Mutating a helical minibinder against a YqcC-like protein

The target is a YqcC-like domain-containing protein from Gammaproteobacteria, possibly one domain of the full protein. Its binding site combines an exposed loop rich in proline and phenylalanine with a neighbouring helical surface, where hydrophobic side chains lie among acidic ones.

Target sequence: MTKRTQLAGLLDDLQTELDQQGLWESMPPAPSAFDSQTPFFADTMAFTQWLQWVFIARFRAILDAQHPLPGQCDVAPMAEEALKEMDQETTQIIALLKQFDDHF

Starting binder, 82 residues: MWEEILEFFVKQGLLTEEEKEKGRKAIENLKNSPEFRDIEEQGEREYRELEKKGKPTSEELSRLYYRVELRLRKLIIKLRAQ

Modelled complex:
Amino acid sequence: MTKRTQLAGLLDDLQTELDQQGLWESMPPAPSAFDSQTPFFADTMAFTQWLQWVFIARFRAILDAQHPLPGQCDVAPMAEEALKEMDQETTQIIALLKQFDDHF
Amino acid sequence: MWEEILEFFVKQGLLTEEEKEKGRKAIENLKNSPEFRDIEEQGEREYRELEKKGKPTSEELSRLYYRVELRLRKLIIKLRAQ
């Protein structure tokens, strides 16, 4: 499998896991949430909303348009910190993000 | 410290340059507040604690910098509620 095919598969697996944990949203945040000037939209989005609507959406757009991948991606440590106090089971989400990071 | 955090996350592929510039502007009106200075001082203390064990790893910095970001998030939300 190519690197791009593997990354696309990881994004699909990430969506499936977020959905299984009740963290995947069918409706986007209000448009004003995307006007936030705070890094990671931290004042208007939870981390899992940023992950879905910004991170995953960005990489899917890159892959769909066949644009160059960024030279670096290291999201798993941030996700570990962001998700450590959640009630939901986050172990697989973190594992998938680590696998995603390993391609960079 | 805030500049360093923004640059770090750009290098990690997590922020764009545009998002970095927005983040720099977002705190402009908070720079002189004692609450913002307290957040930066706490972050600097945690950074020095990491340095006691040698050069901090990229993973350690990512977690530290995200904690600073969370404290800033709480400050912004608190100020909006006033």

Every structure and outcome here is computed, and none comes from a binding measurement.

At the start, the binder's first two helices and their connecting loop meet the target loop around Q37, P39 and F40. Binder helix 4 runs from target P77, M78 and E81 across to A42 and D43. Mutations are always in the binder, and each trial is compared with the baseline, the best design so far.

1. L6→A, F9→Y, Q12→M and R73→E give a design predicted to bind far worse. In the baseline, L6 and F9 rest on target P39 and F40, while Q12 and R73 hydrogen-bond to the target backbone at D74 and A42. The variant cannot be placed reliably, and no single mutation can be blamed.

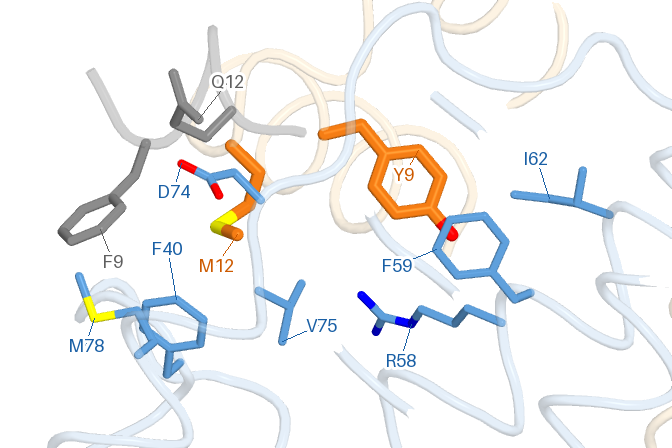
Q12→M and F9→Y near target F40, D74 and M78, with old side chains gray, new ones orange and target residues blue. In every panel, a dashed line is a polar contact in that particular model; the text goes by what most predictions agree on, which may be fewer bonds.

2. With E19→S and E59→V, predicted binding is much worse. E19, in helix 2, forms a salt bridge with target R58 that serine cannot keep. E59, in helix 4, lies against target P77, close to the like charge of target E80. No dependable pose emerges, but the lost bridge is a plausible cost.

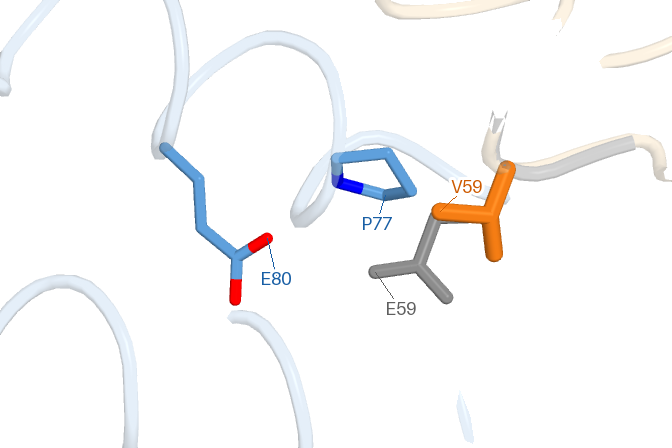
E59→V beside target P77 and E80.

3. The pair E19→G and R67→Y is also predicted to bind far worse. It removes the charges that pair with target R58 and E81, and glycine may loosen helix 2. Where the new residues sit is uncertain.

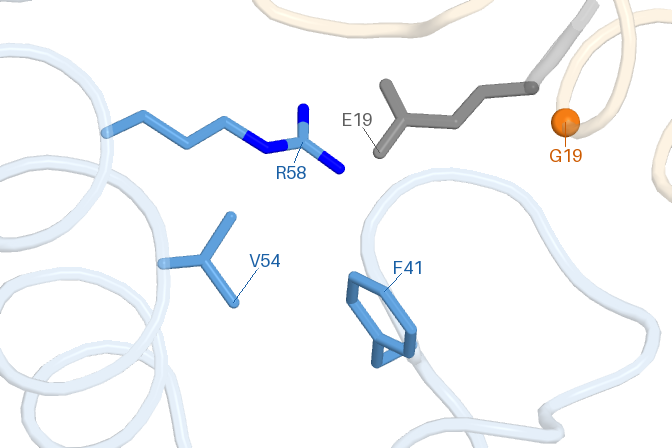
E19→G with target F41, V54 and R58.

4. K11→Y and L14→I make predicted binding much worse. K11, in helix 1, only grazes target Q72, whereas loop residue L14 nestles among target F40, V75 and M78. Isoleucine branches closer to the backbone and may fit poorly there, though the modelled complex is too uncertain to show it.

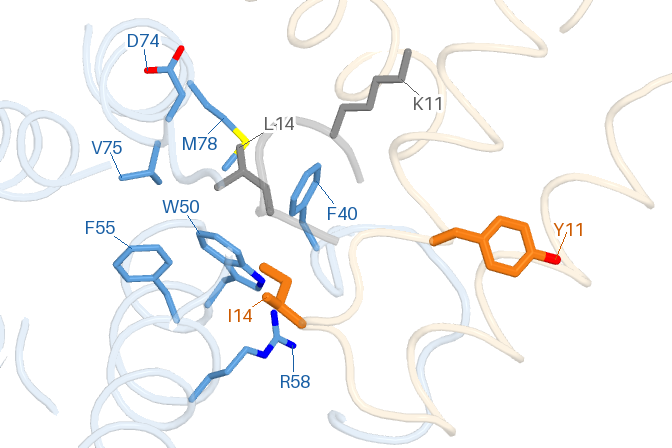
L14→I and K11→Y, overlaid on the baseline pose, near target F40, V75 and M78.

5. A variant with G13→A and L15→V is predicted to bind far worse. In the binder loop, G13 brushes target Q72 and L15 covers target P39 and F40. Alanine may restrict the turn and valine may fall short of its partners, but there is no reliable pose to check.

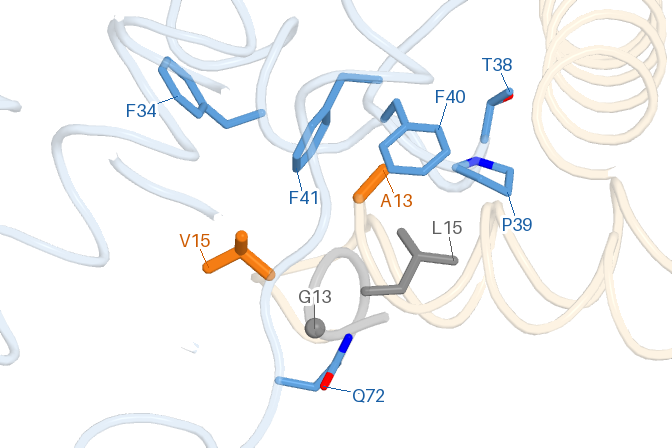
L15→V and G13→A, overlaid on the baseline pose, near target P39, F40 and Q72.

6. With A26→L and E59→A, the design is predicted to bind far better. In helix 2, L26 keeps alanine's contact with target Q37 and also reaches T38. A59 hardly touches the target, but it removes a negative charge beside target E80, and binder S62 now meets target P77. Added packing and reduced repulsion could both contribute. Both mutations enter the baseline.

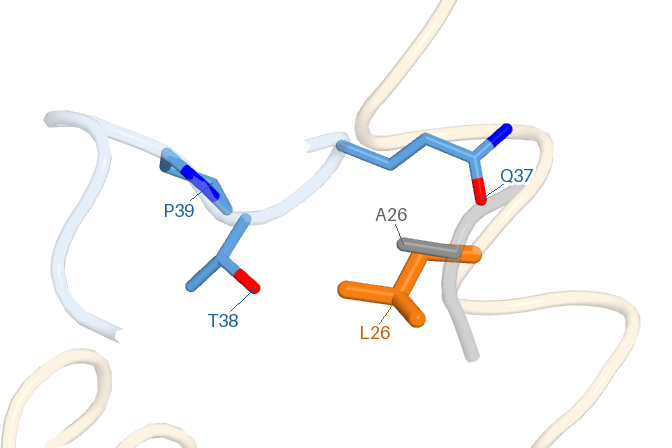
A26→L against target Q37, T38 and P39.

7. L6→E, S62→R, R63→A and R67→H leave predicted binding much worse. Baseline R63 and R67 pair with target E80 and E81, and S62 hydrogen-bonds to the backbone of target D74. The variant, which has no settled pose, gives up both arginines, adds bulk at 62 and puts a charge where L6 skimmed target P39.

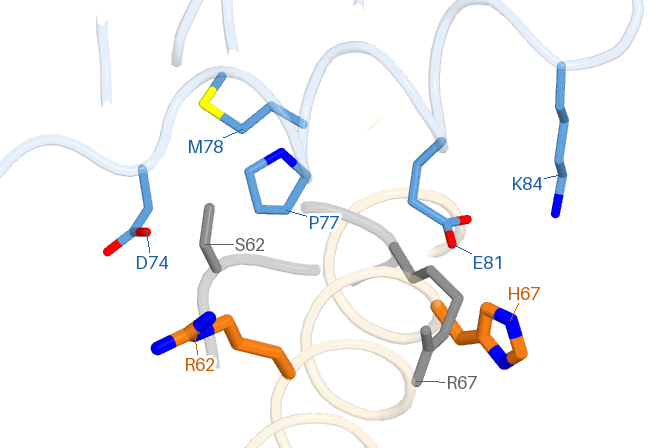
S62→R and R67→H, overlaid on the baseline pose, near target D74, P77 and E81.

8. G13→L with K22→Q is predicted to bind far worse. G13 lightly touches target F59, P70 and Q72, and K22, in helix 2, leans on target Q37. The new contacts are uncertain, though this result and trial 5 both fit a loop that prefers glycine.

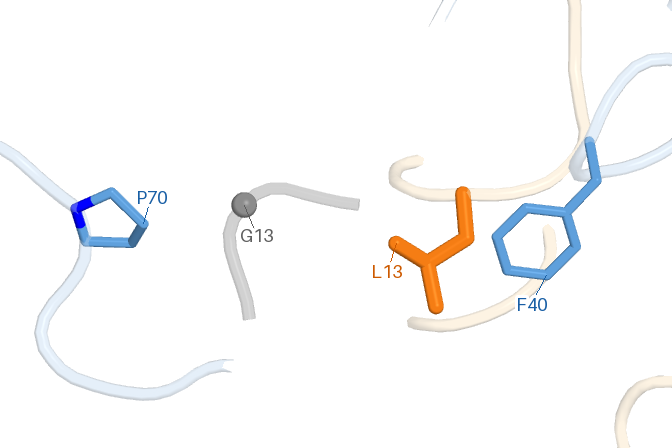
G13→L, overlaid on the baseline pose, with target F40 and P70.

9. After L14→Y and A59→M, predicted binding is much worse. L14 sits against target W50, F55 and V75, where burying a tyrosine hydroxyl could be costly. Methionine adds bulk where A59 just reaches target D74 and P77. Without a trustworthy pose, either could be responsible.

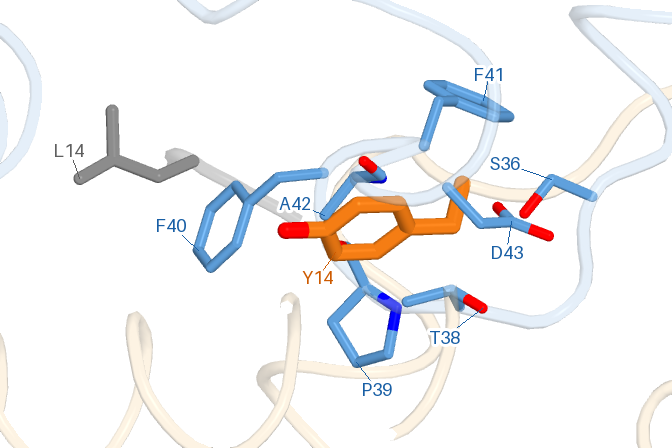
L14→Y, overlaid on the baseline pose, with the target loop from S36 to D43.

10. Combining S62→W and E69→M in helix 4 gives a design predicted to bind far worse. W62 lies on target P77 and M78 but loses serine's hydrogen bond to target D74, while M69 keeps target P39 and loses F40. Binder R63 also stops packing against target P77 and E81, and binder Y66 leaves target F40, suggesting that the large indole props the helix away.

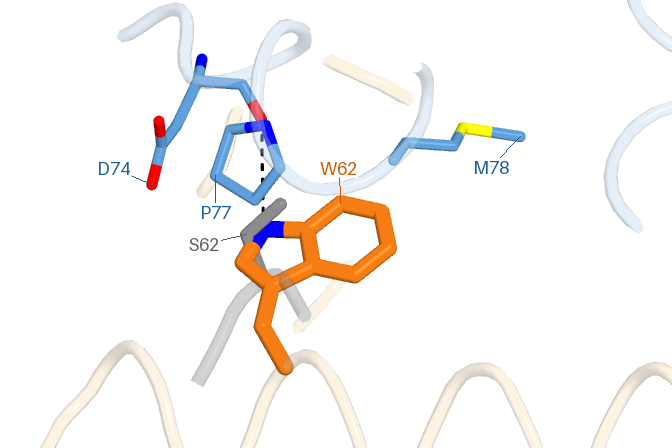
S62→W beside target D74, P77 and M78.

11. K22→D and R63→H make predicted binding much worse. Aspartate replaces the long side chain lying against target Q37, and histidine, shorter than arginine and mostly neutral, is unlikely to keep the salt bridge to target E80. The variant's placement is unresolved.

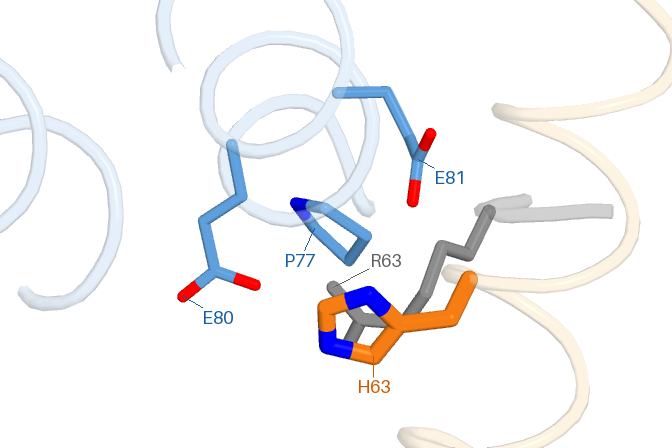
R63→H, overlaid on the baseline pose, near target P77, E80 and E81.

12. The pair E69→V and R80→E is predicted to bind far better. E69 had pressed a charged side chain against target P39 and F40, which valine touches only lightly, so the gain may come from no longer burying a carboxylate. Further along helix 4, position 80 trades a salt bridge with target D43 for a like-charge approach, which does not explain an improvement. Both mutations are carried forward.

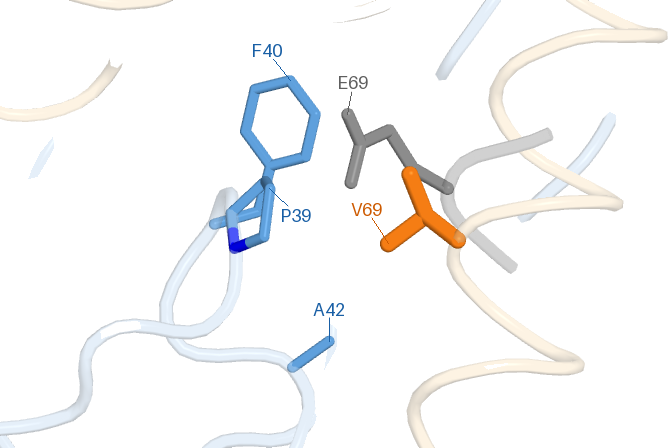
E69→V near target P39, F40 and A42.

13. With L14→F and V69→L, predicted binding is about the same. F14 keeps leucine's partners, adds target W50, F55, F59 and C73, and makes a backbone hydrogen bond to target R58. L69 sits more firmly on target P39 and F40. However, binder W2 and L15 lose target P39, perhaps offsetting the gains. The baseline stands.

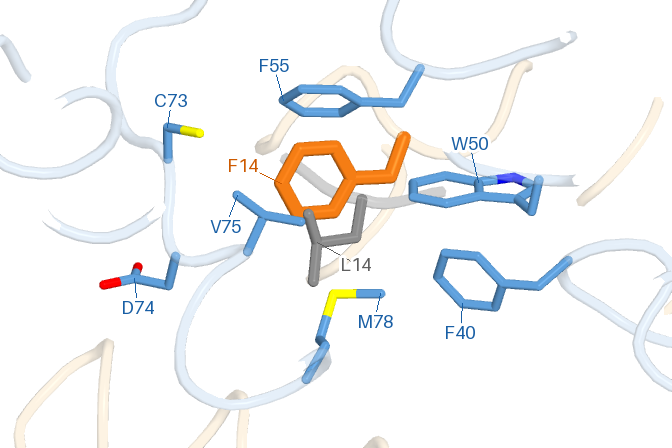
L14→F among target F40, W50, F55, V75 and M78.

14. S33→N, S62→A, Y66→F and R67→V give a design predicted to bind better. F66 keeps target F40, M78 and A82 and exchanges E81 for F47, surroundings that plausibly suit a ring without a hydroxyl. A62 rests on target D74, replacing serine's hydrogen bond, which in this baseline goes to the backbone of target M78. V67 still touches target E81 without the salt bridge, and loop position 33 makes no steady contact before or after. All four join the baseline, their separate contributions unknown.

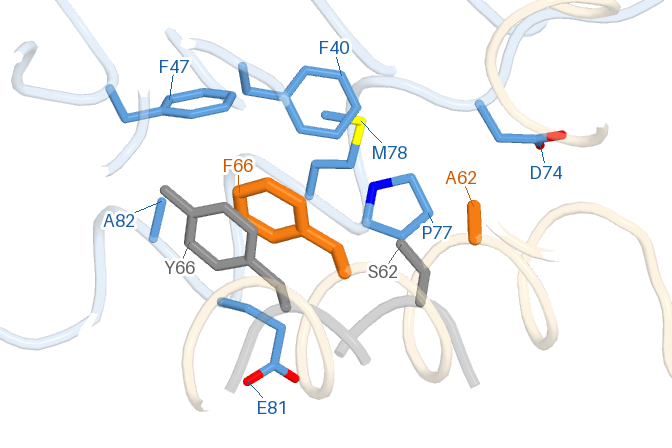
Y66→F and S62→A with target F40, F47, D74, M78 and A82.

15. A59→E with A62→G is predicted to bind worse. E59 regains contact with target P77 but returns an acid to an acidic neighbourhood. G62 loses alanine's contact with target D74 and may weaken helix 4. Neither is kept.

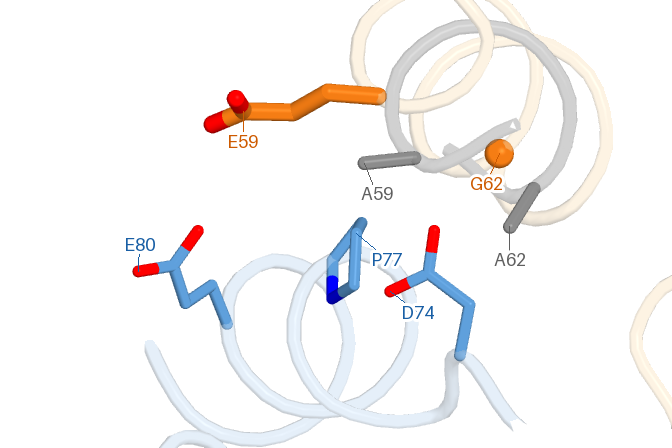
A59→E and A62→G near target D74, P77 and E80.

16. E19→S, K22→R, F66→L and R73→K leave predicted binding far worse. S19 loses target F41 and the bridge to R58, and L66 retains only target M78 from the phenyl ring's cluster. R22 and K73 add hydrogen bonds to the target backbone at S36 and M45, apparently too little compensation.

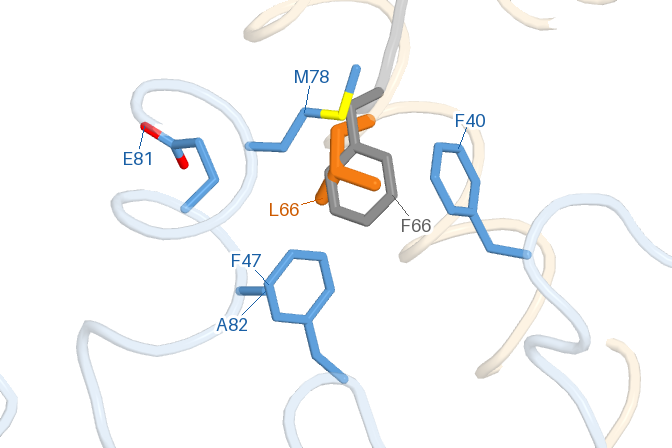
F66→L among target F40, F47, M78 and A82.

17. A variant carrying L14→Q, E19→T, F66→I and E80→D is predicted to bind far worse. It makes the residue facing target F55 polar, removes the partner of target R58 and takes the ring away from target F40 and F47. Position 80, near target D43 in the baseline, stays acidic. The first three are plausible costs, but no reliable pose distinguishes them.

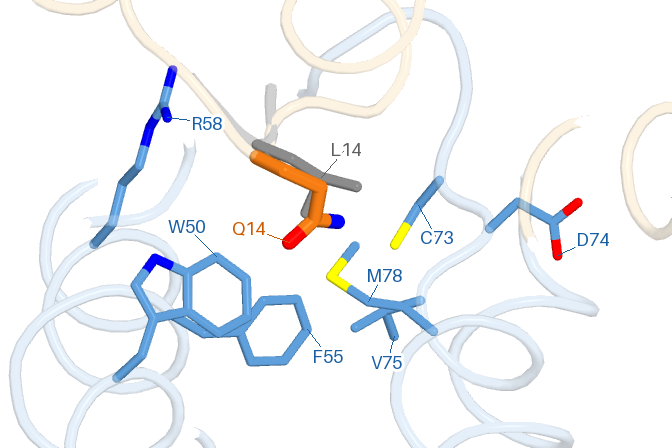
L14→Q near target W50, F55, R58 and V75.

18. With L14→W and F66→W, the design is predicted to bind worse. W14 spreads beyond target F55 to F40, W50, D74, V75 and M78, and W66 adds target E81. Meanwhile, binder L6 and F9 lose target P39 and M78, and binder S58 loses its hydrogen bond to target Q72. The larger rings seem to gain contact at their neighbours' expense, and neither is kept.

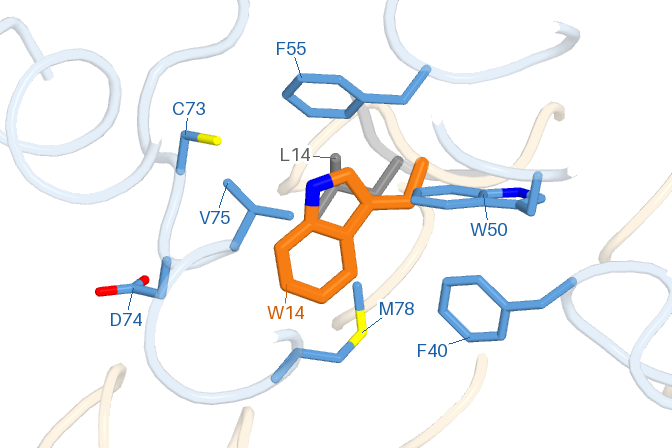
L14→W among target F40, W50, F55, V75 and M78.

The best design overall comes from trial 14 and carries A26→L, S33→N, E59→A, S62→A, Y66→F, R67→V, E69→V and R80→E. It is predicted to bind far better than the start, with a confidently modelled interface.

Final binder: MWEEILEFFVKQGLLTEEEKEKGRKLIENLKNNPEFRDIEEQGEREYRELEKKGKPTSAELARLYFVVVLRLRKLIIKLEAQ

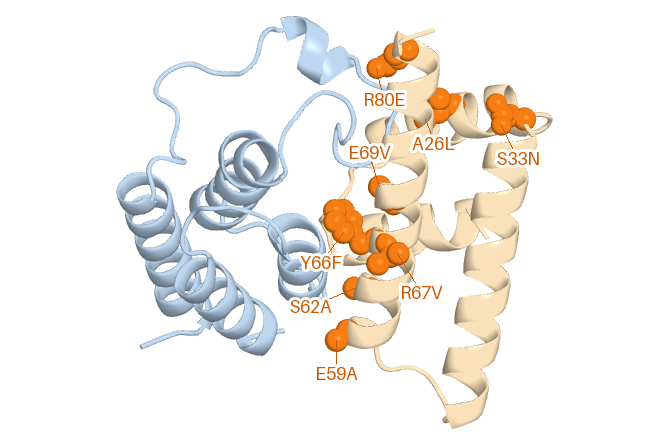
The final complex, with the target pale blue, the binder pale orange and side chains that differ from the start as orange spheres.

Because every trial changes several residues, preferences at single positions are inferences. The predictions favor a hydrophobic centre, with binder L6, F9, L15 and V69 around target P39 and F40, binder L26 on target Q37 and T38, and binder F66 among target F40, F47, M78 and A82. Binder position 14 accepts leucine or phenylalanine, with glycine preferred before it. Alanine suits binder positions 59 and 62, and valine or leucine suits 69.

Around that centre, the predictions favor keeping binder E19 opposite target R58, binder R63 opposite target E80 and E81, and the hydrogen bonds from binder Q12 and R73 to the target backbone. The binder's salt bridges at 67 and 80 appear dispensable. The predictions argue against acids at binder positions 59 and 69, bulk or glycine at 62, polar groups at 14, aliphatic replacements at 66, and tryptophans that enlarge one contact while displacing others.